# Stepwise substitutions in a minibinder against a TlpA family protein disulfide reductase

Target, a TlpA family protein disulfide reductase from Gammaproteobacteria: MLKRLTSLMIVLTCLSASCFASDDTKPLQEFADFKAQHKGKVIYLDFWASWCTPCRKSFPWMNDMQAKYQQAGLVVVSVNLDSKRDNAIAFLQQTPADFHILYDEKGLLAKQFKLKGMPSSYLFNREGELVSAHTGFNGTKKVLYEQEITQQLAQ

Starting binder: SIDLAITLALLALHIIAIIALSIKRKKVRKELKRHRKRYRRHKKKYGKEADDNPKTQFYHFLVHMTEAELEETEARIAVHTINLTIGVTLLLQ

Modelled complex:
Amino acid sequence: MLKRLTSLMIVLTCLSASCFASDDTKPLQEFADFKAQHKGKVIYLDFWASWCTPCRKSFPWMNDMQAKYQQAGLVVVSVNLDSKRDNAIAFLQQTPADFHILYDEKGLLAKQFKLKGMPSSYLFNREGELVSAHTGFNGTKKVLYEQEITQQLAQ
Amino acid sequence: SIDLAITLALLALHIIAIIALSIKRKKVRKELKRHRKRYRRHKKKYGKEADDNPKTQFYHFLVHMTEAELEETEARIAVHTINLTIGVTLLLQ
Repeated sequence: MLKRLTSLMIVLTCLSASCFASDDTKPLQEFADFKAQHKGKVIYLDFWASWCTPCRKSFPWMNDMQAKYQQAGLVVVSVNLDSKRDNAIAFLQQTPADFHILYDEKGLLAKQFKLKGMPSSYLFNREGELVSAHTGFNGTKKVLYEQEITQQLAQ
Repeated sequence: SIDLAITLALLALHIIAIIALSIKRKKVRKELKRHRKRYRRHKKKYGKEADDNPKTQFYHFLVHMTEAELEETEARIAVHTINLTIGVTLLLQ
């Protein structure tokens, strides 16, 4: 009886530890790998969440940017900040992305970039250096963002 | 016996975890209250335009992240509490 109780408690404790195990560094490594994979390209990085109303407005524009400038060397990537990935997946079913999505369910990339607003966007040159950072998205800002993209693509 | 010693050690680990997580829960609840107050203040300040304001949406992000942290903390407390209850109940038989 006691031997069976000991075995049960070991199993319950191990299952509990397994249930809450997480790779806290995974999104940081995934972004680093993405940058390495796209060395020599201009990278437009976006942060969004399914509950963020203005974040939706940028998705058609980002699809257009990816399509328009892909051969010139633009890569668009967006970091999802939903804590529950099912919410992000449901959003993407209604609002398809023609660009790469990274999931940052614990907000580690958001913390690394020291986000101050949503949506936020970051532009990296062909050398992988951050050359522009912005908060918000609207009709005026998308003109500016595309100008910055084309300036970096000309480098 | 070795079996009893191992069982008691595992029960103690669950107790220690519950205490540590309860302290964390209190801190997270306090942080959540602060973020919610900041978010509500910004929503009131910007009225109809609040949802389009990047700073308001950032405070909304902080609320969501802190709510998720609280939910995880409460789930961990519940699991440790259930395991502790099972272990103590069966040991006392």

All structures and binding effects described here are computed predictions, not laboratory measurements.

## Scattered sites along the binder

Q: What does S1A/D3N/P54E/L90E do to the starting binder? Its S1 grazes target L2, D3 meets target L2, K3 and T6, and L90 rests on target L5. Binder P54 lies against target G117, T135 and G136, with a backbone hydrogen bond to M118.

A: The set is predicted to destabilize the complex and is dropped. E54 keeps the backbone bond and pairs with target K141, but A1, N3 and E90 hold no steady contact. A looser grip on the target's N-terminal helix may be responsible, though no substitution is isolated.

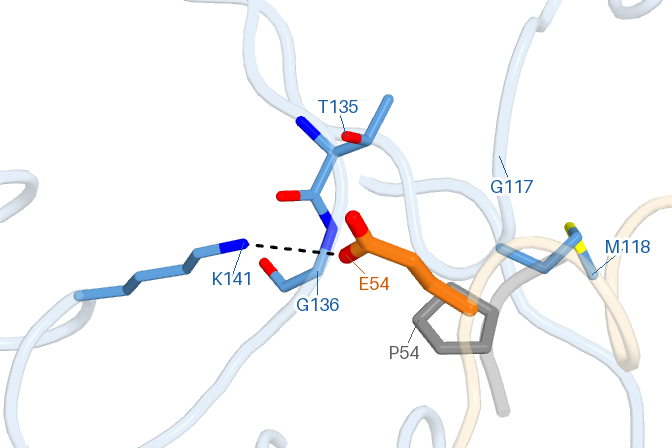
P54E near target G117, M118, T135, G136 and K141, with the old side chain gray, the new one orange and target residues blue. Each close-up shows one of several predicted models, with close polar atoms joined by dashes; a bond that most other predictions lack is treated as absent in the text.

Q: Binder R76 lies against target F20 and hydrogen-bonds to its backbone. What follows from R76G?

A: Predicted stability hardly moves, so R76 stays. Glycine only brushes F20, and binder A75 loses touch with it too, suggesting that this patch contributes little.

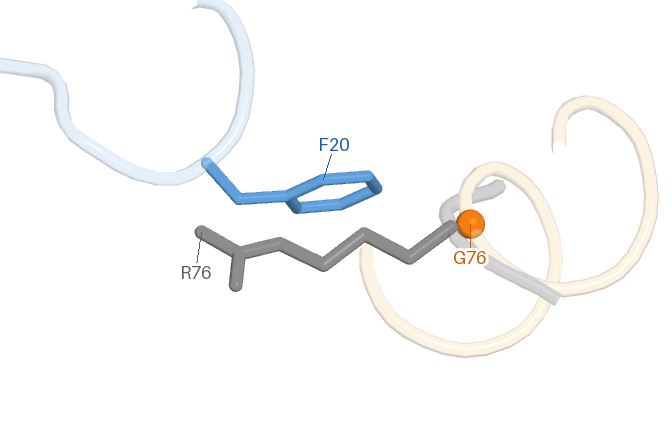
R76G beside target F20.

Q: And D3E, where the aspartate touches target L2 and K3 and forms a backbone hydrogen bond with T6?

A: The model sees no real change, and D3 remains. Glutamate preserves both the charge and the contacts, which probably makes the two interchangeable.

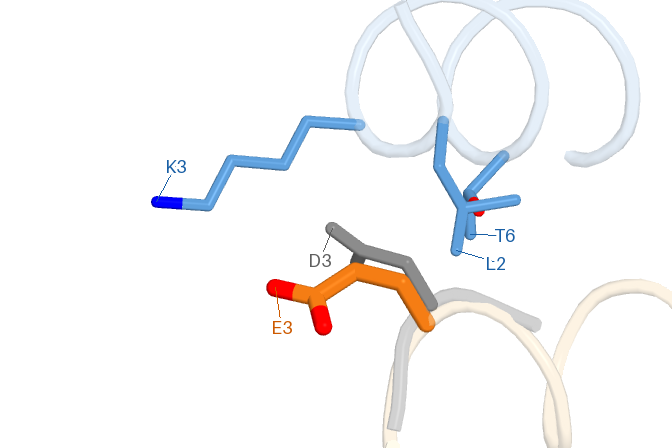
D3E with target L2, K3 and T6.

Q: Binder A75 sits against target F20. How does the bulkier A75M fare?

A: It is predicted to be neutral and is not adopted. Methionine reaches the same ring but finds no further partner.

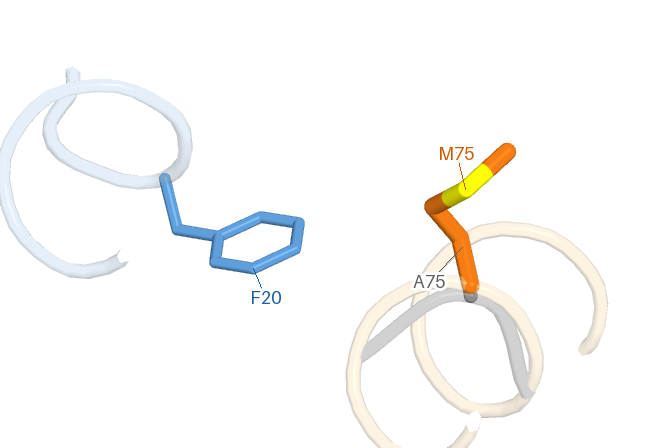
A75M next to target F20.

## Around target W51

Q: Binder Q57 contacts the target's C52 and P54. What happens with Q57R?

A: Computed stability is about the same, so glutamine stays. Arginine lies against target W51 and hydrogen-bonds to its backbone, while binder P54 loses its links to target G117, M118 and G136. Gain and loss may cancel.

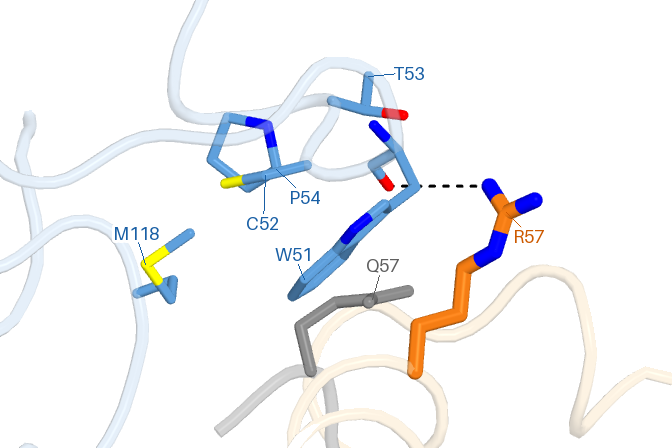
Q57R among target W51, C52, T53, P54 and M118.

Q: What about H64R, replacing a histidine that leans on target W51?

A: This too leaves predicted stability essentially unchanged and is set aside. Arginine scarcely reaches W51, and binder P54 sheds the same links. Binder Q57 now touches W51 and F58 touches target M118, perhaps compensating.

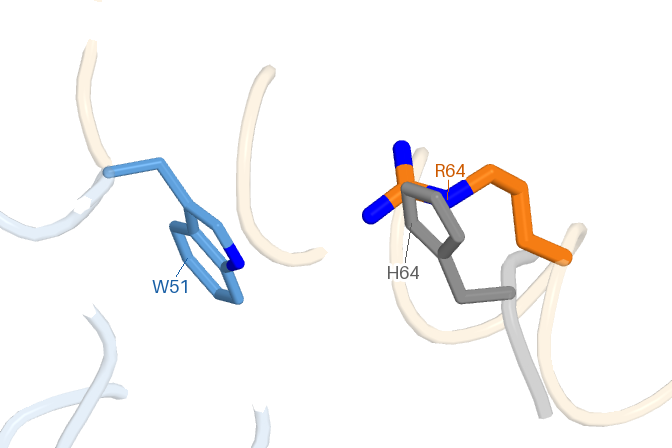
H64R beside target W51.

Q: Q57N shortens the glutamine that touches target C52 and P54. What is the effect?

A: It is predicted to stabilize the complex and becomes the best design so far. Asparagine nestles against target W51, C52 and M118 and hydrogen-bonds to the M118 backbone. A shorter side chain seems to fit this spot better than glutamine or arginine.

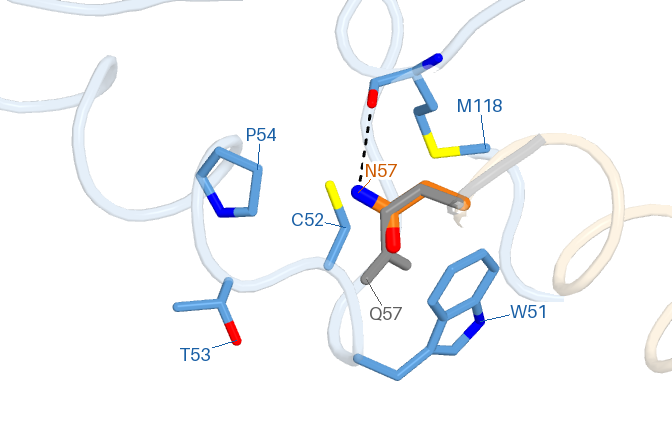
Q57N with target W51, C52, T53, P54 and M118.

## Across both binder helices

Q: How does L10F/F58V/M65R/N83D compare with the N57 design? Binder L10 covers target M9, I10 and T13, and F58 covers target L115, K116 and G117. Binder M65 touches target E105, K106 and G107, and N83 hydrogen-bonds to target S16.

A: The prediction is a destabilized complex, and the set is discarded. F10 loses I10, R65 retains only K106, and V58 and D83 keep their partners. Valine offers less surface, and arginine brings positive charge beside a lysine; either could contribute.

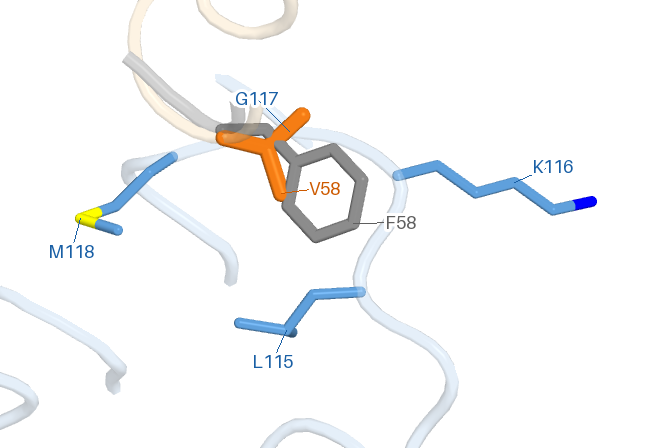
F58V against target L115, K116, G117 and M118.

Q: Binder A68 just skims target S83. What comes of adding a hydroxyl through A68S?

A: No appreciable change is predicted, and alanine stays. Serine is equally peripheral and gains no hydrogen bond to the target.

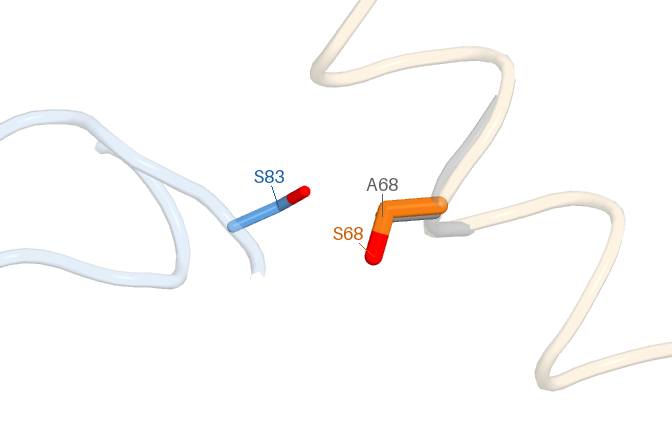
A68S near target S83.

Q: What of Q93V, at a binder terminus with no lasting target contact?

A: Modelled stability holds level, and Q93 is retained. Valine makes no lasting contact either, so it presumably has little to influence.

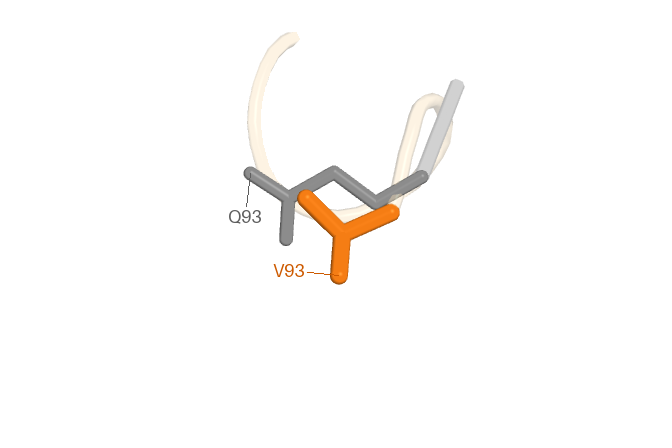
Q93V, with no target residue close enough to be drawn.

Q: Binder H60 rests on target W51. Where does H60R lead?

A: The step is predicted to stabilize the complex, so R60 joins N57 in the best design so far. Arginine touches the same tryptophan, so the contacts alone do not explain the gain. A cation–π interaction is plausible, although arginine at 57 or 64 brings no such benefit.

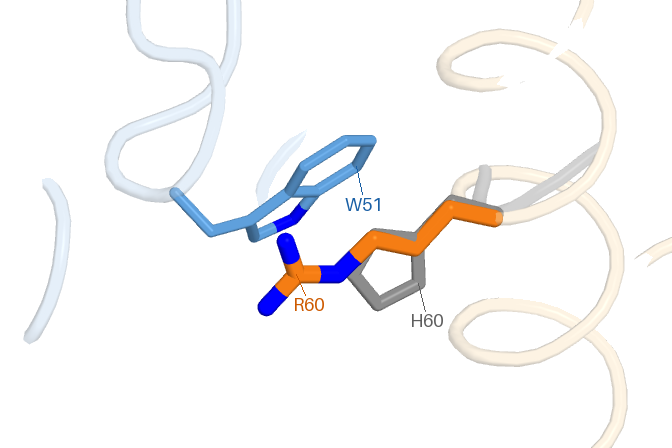
H60R beside target W51.

## The target's L81, F20 and L115–M118 surfaces

Q: What does H14T/D51L/P54Y/F61L do? Binder H14 hydrogen-bonds to target T13, and D51 grazes the target's P54. Binder P54 lies along target G117, M118, T135 and G136, while F61 contacts target W51, L81, A110 and M118.

A: Together they are predicted to destabilize the complex, and none is kept. T14 and L51 have no stable partners, L61 reaches only W51 and L81, and Y54 settles on W51 and M118. Tyrosine hydrogen-bonds to the M118 backbone, while binder N57 loses that bond. Thinner packing is a likely cause, but cannot be pinned on one substitution.

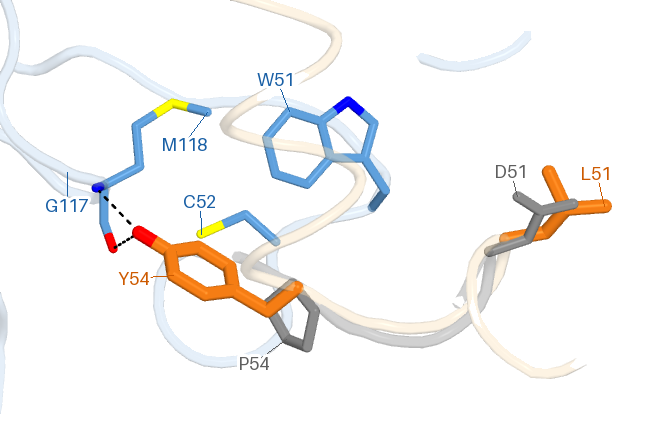
P54Y and D51L near target W51, C52, G117 and M118, with the old binder laid onto the new pose.

Q: Binder D52, in a loop, now only skirts target P54 and K57. What does D52Q bring?

A: Predicted destabilization, so aspartate stays. Glutamine makes no steady contact, and binder P54 loses target G117, T135 and its backbone bond to M118. The negative charge may help position the loop near K57, to which it forms a salt bridge in the starting design.

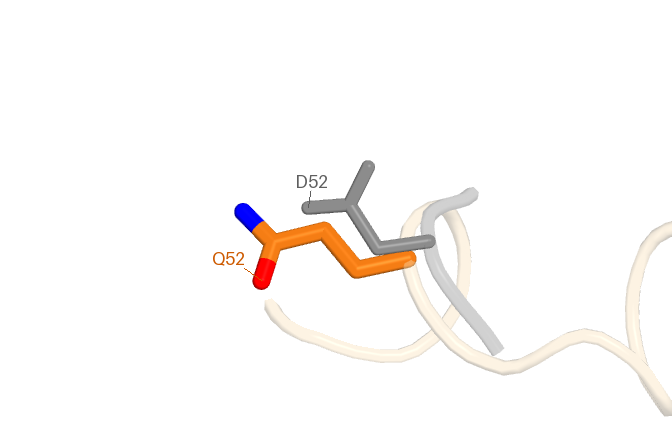
D52Q, with the old binder laid onto the new pose and no target residue close enough to be drawn.

Q: How does A75V, a branched replacement for the alanine against target F20, turn out?

A: Expected stability is much as before, and alanine remains. Valine makes only glancing contact with F20. As with methionine, extra bulk here seems to buy nothing.

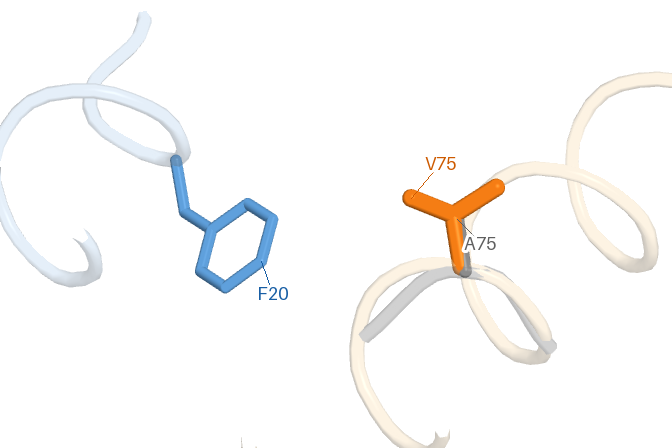
A75V next to target F20.

Q: Binder F58 spreads over target L115, K116 and G117. What results from F58Q?

A: It is predicted to destabilize the complex severely, and F58 is kept. Glutamine hydrogen-bonds to the K116 backbone but touches only that residue, and binder P54 loses target G117, M118 and T135. Similar losses at binder P54 are tolerated with Q57R and H64R, so the missing aromatic surface is the likelier cause.

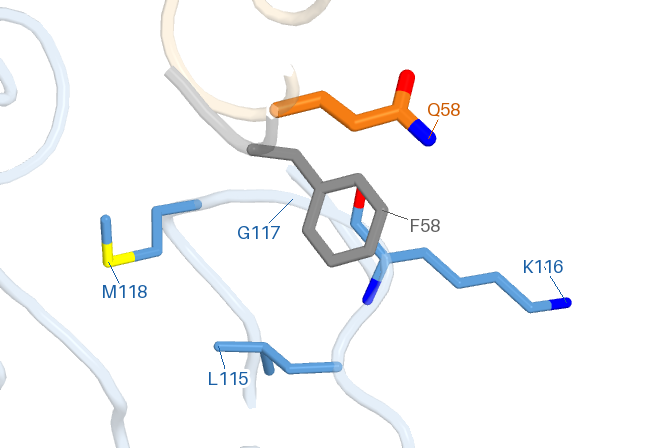
F58Q with target L115, K116, G117 and M118.

Q: What is the effect of I6V/N57L/F61W/M65L? Binder I6 touches target T6 and I10, and N57 touches target W51 and M118, hydrogen-bonding to the latter's backbone. Binder F61 contacts target W51, L81, A110 and M118, and M65 meets target E105 and K106.

A: The combination is predicted to stabilize the complex and is carried forward. W61 keeps phenylalanine's partners, adds G107 and hydrogen-bonds to the L81 backbone. L57 gives up its hydrogen bond but contacts target W51, P54 and M118. V6 keeps its partners, and L65 retains only K106. Fuller nonpolar packing around W51 and M118 may explain the gain, though no substitution can be credited alone.

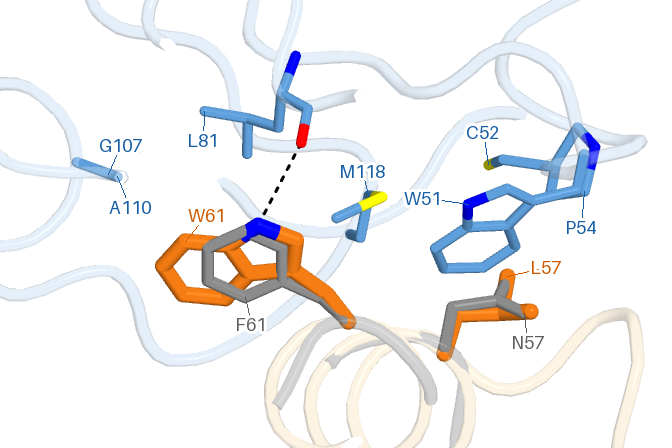
F61W and N57L among target W51, C52, P54, L81, G107, A110 and M118.

## What the target wants

The best design overall carries I6V/Q57L/H60R/F61W/M65L and is predicted, with a confidently modelled interface, to form a far more stable complex than the starting binder.

Final binder: SIDLAVTLALLALHIIAIIALSIKRKKVRKELKRHRKRYRRHKKKYGKEADDNPKTLFYRWLVHLTEAELEETEARIAVHTINLTIGVTLLLQ

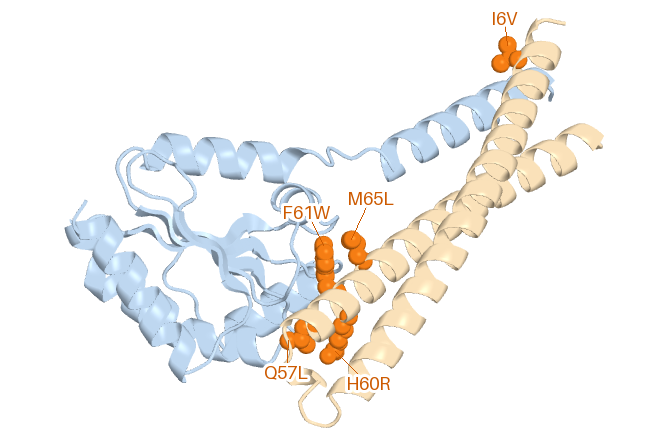
The whole final complex, with the target pale blue, the binder pale orange and side chains that differ from the start as orange spheres.

The predictions favor an interface centered on target W51 and L115–M118. At binder position 58 they favor phenylalanine, and at 61 a large aromatic reaching toward target L81 and A110. Position 60 prefers arginine to histidine. Position 57 suits a compact side chain, either asparagine or, alongside W61, leucine. Proline at 54 and aspartate at 52 are worth retaining, though proline is replaced only within larger sets.

The best design also holds the target's N-terminal helix through binder V6, L10, H14 and L90, whose individual contributions are untested. Binder positions 68, 75, 76 and 93 tolerate the substitutions tried, as do 3 and 64 when changed alone.

Above all, the predictions argue against trading the ring at 58 for a polar side chain like glutamine. They also disfavor removing the charge at 52 and, less certainly, shrinking the aromatics or putting charges on nonpolar contacts.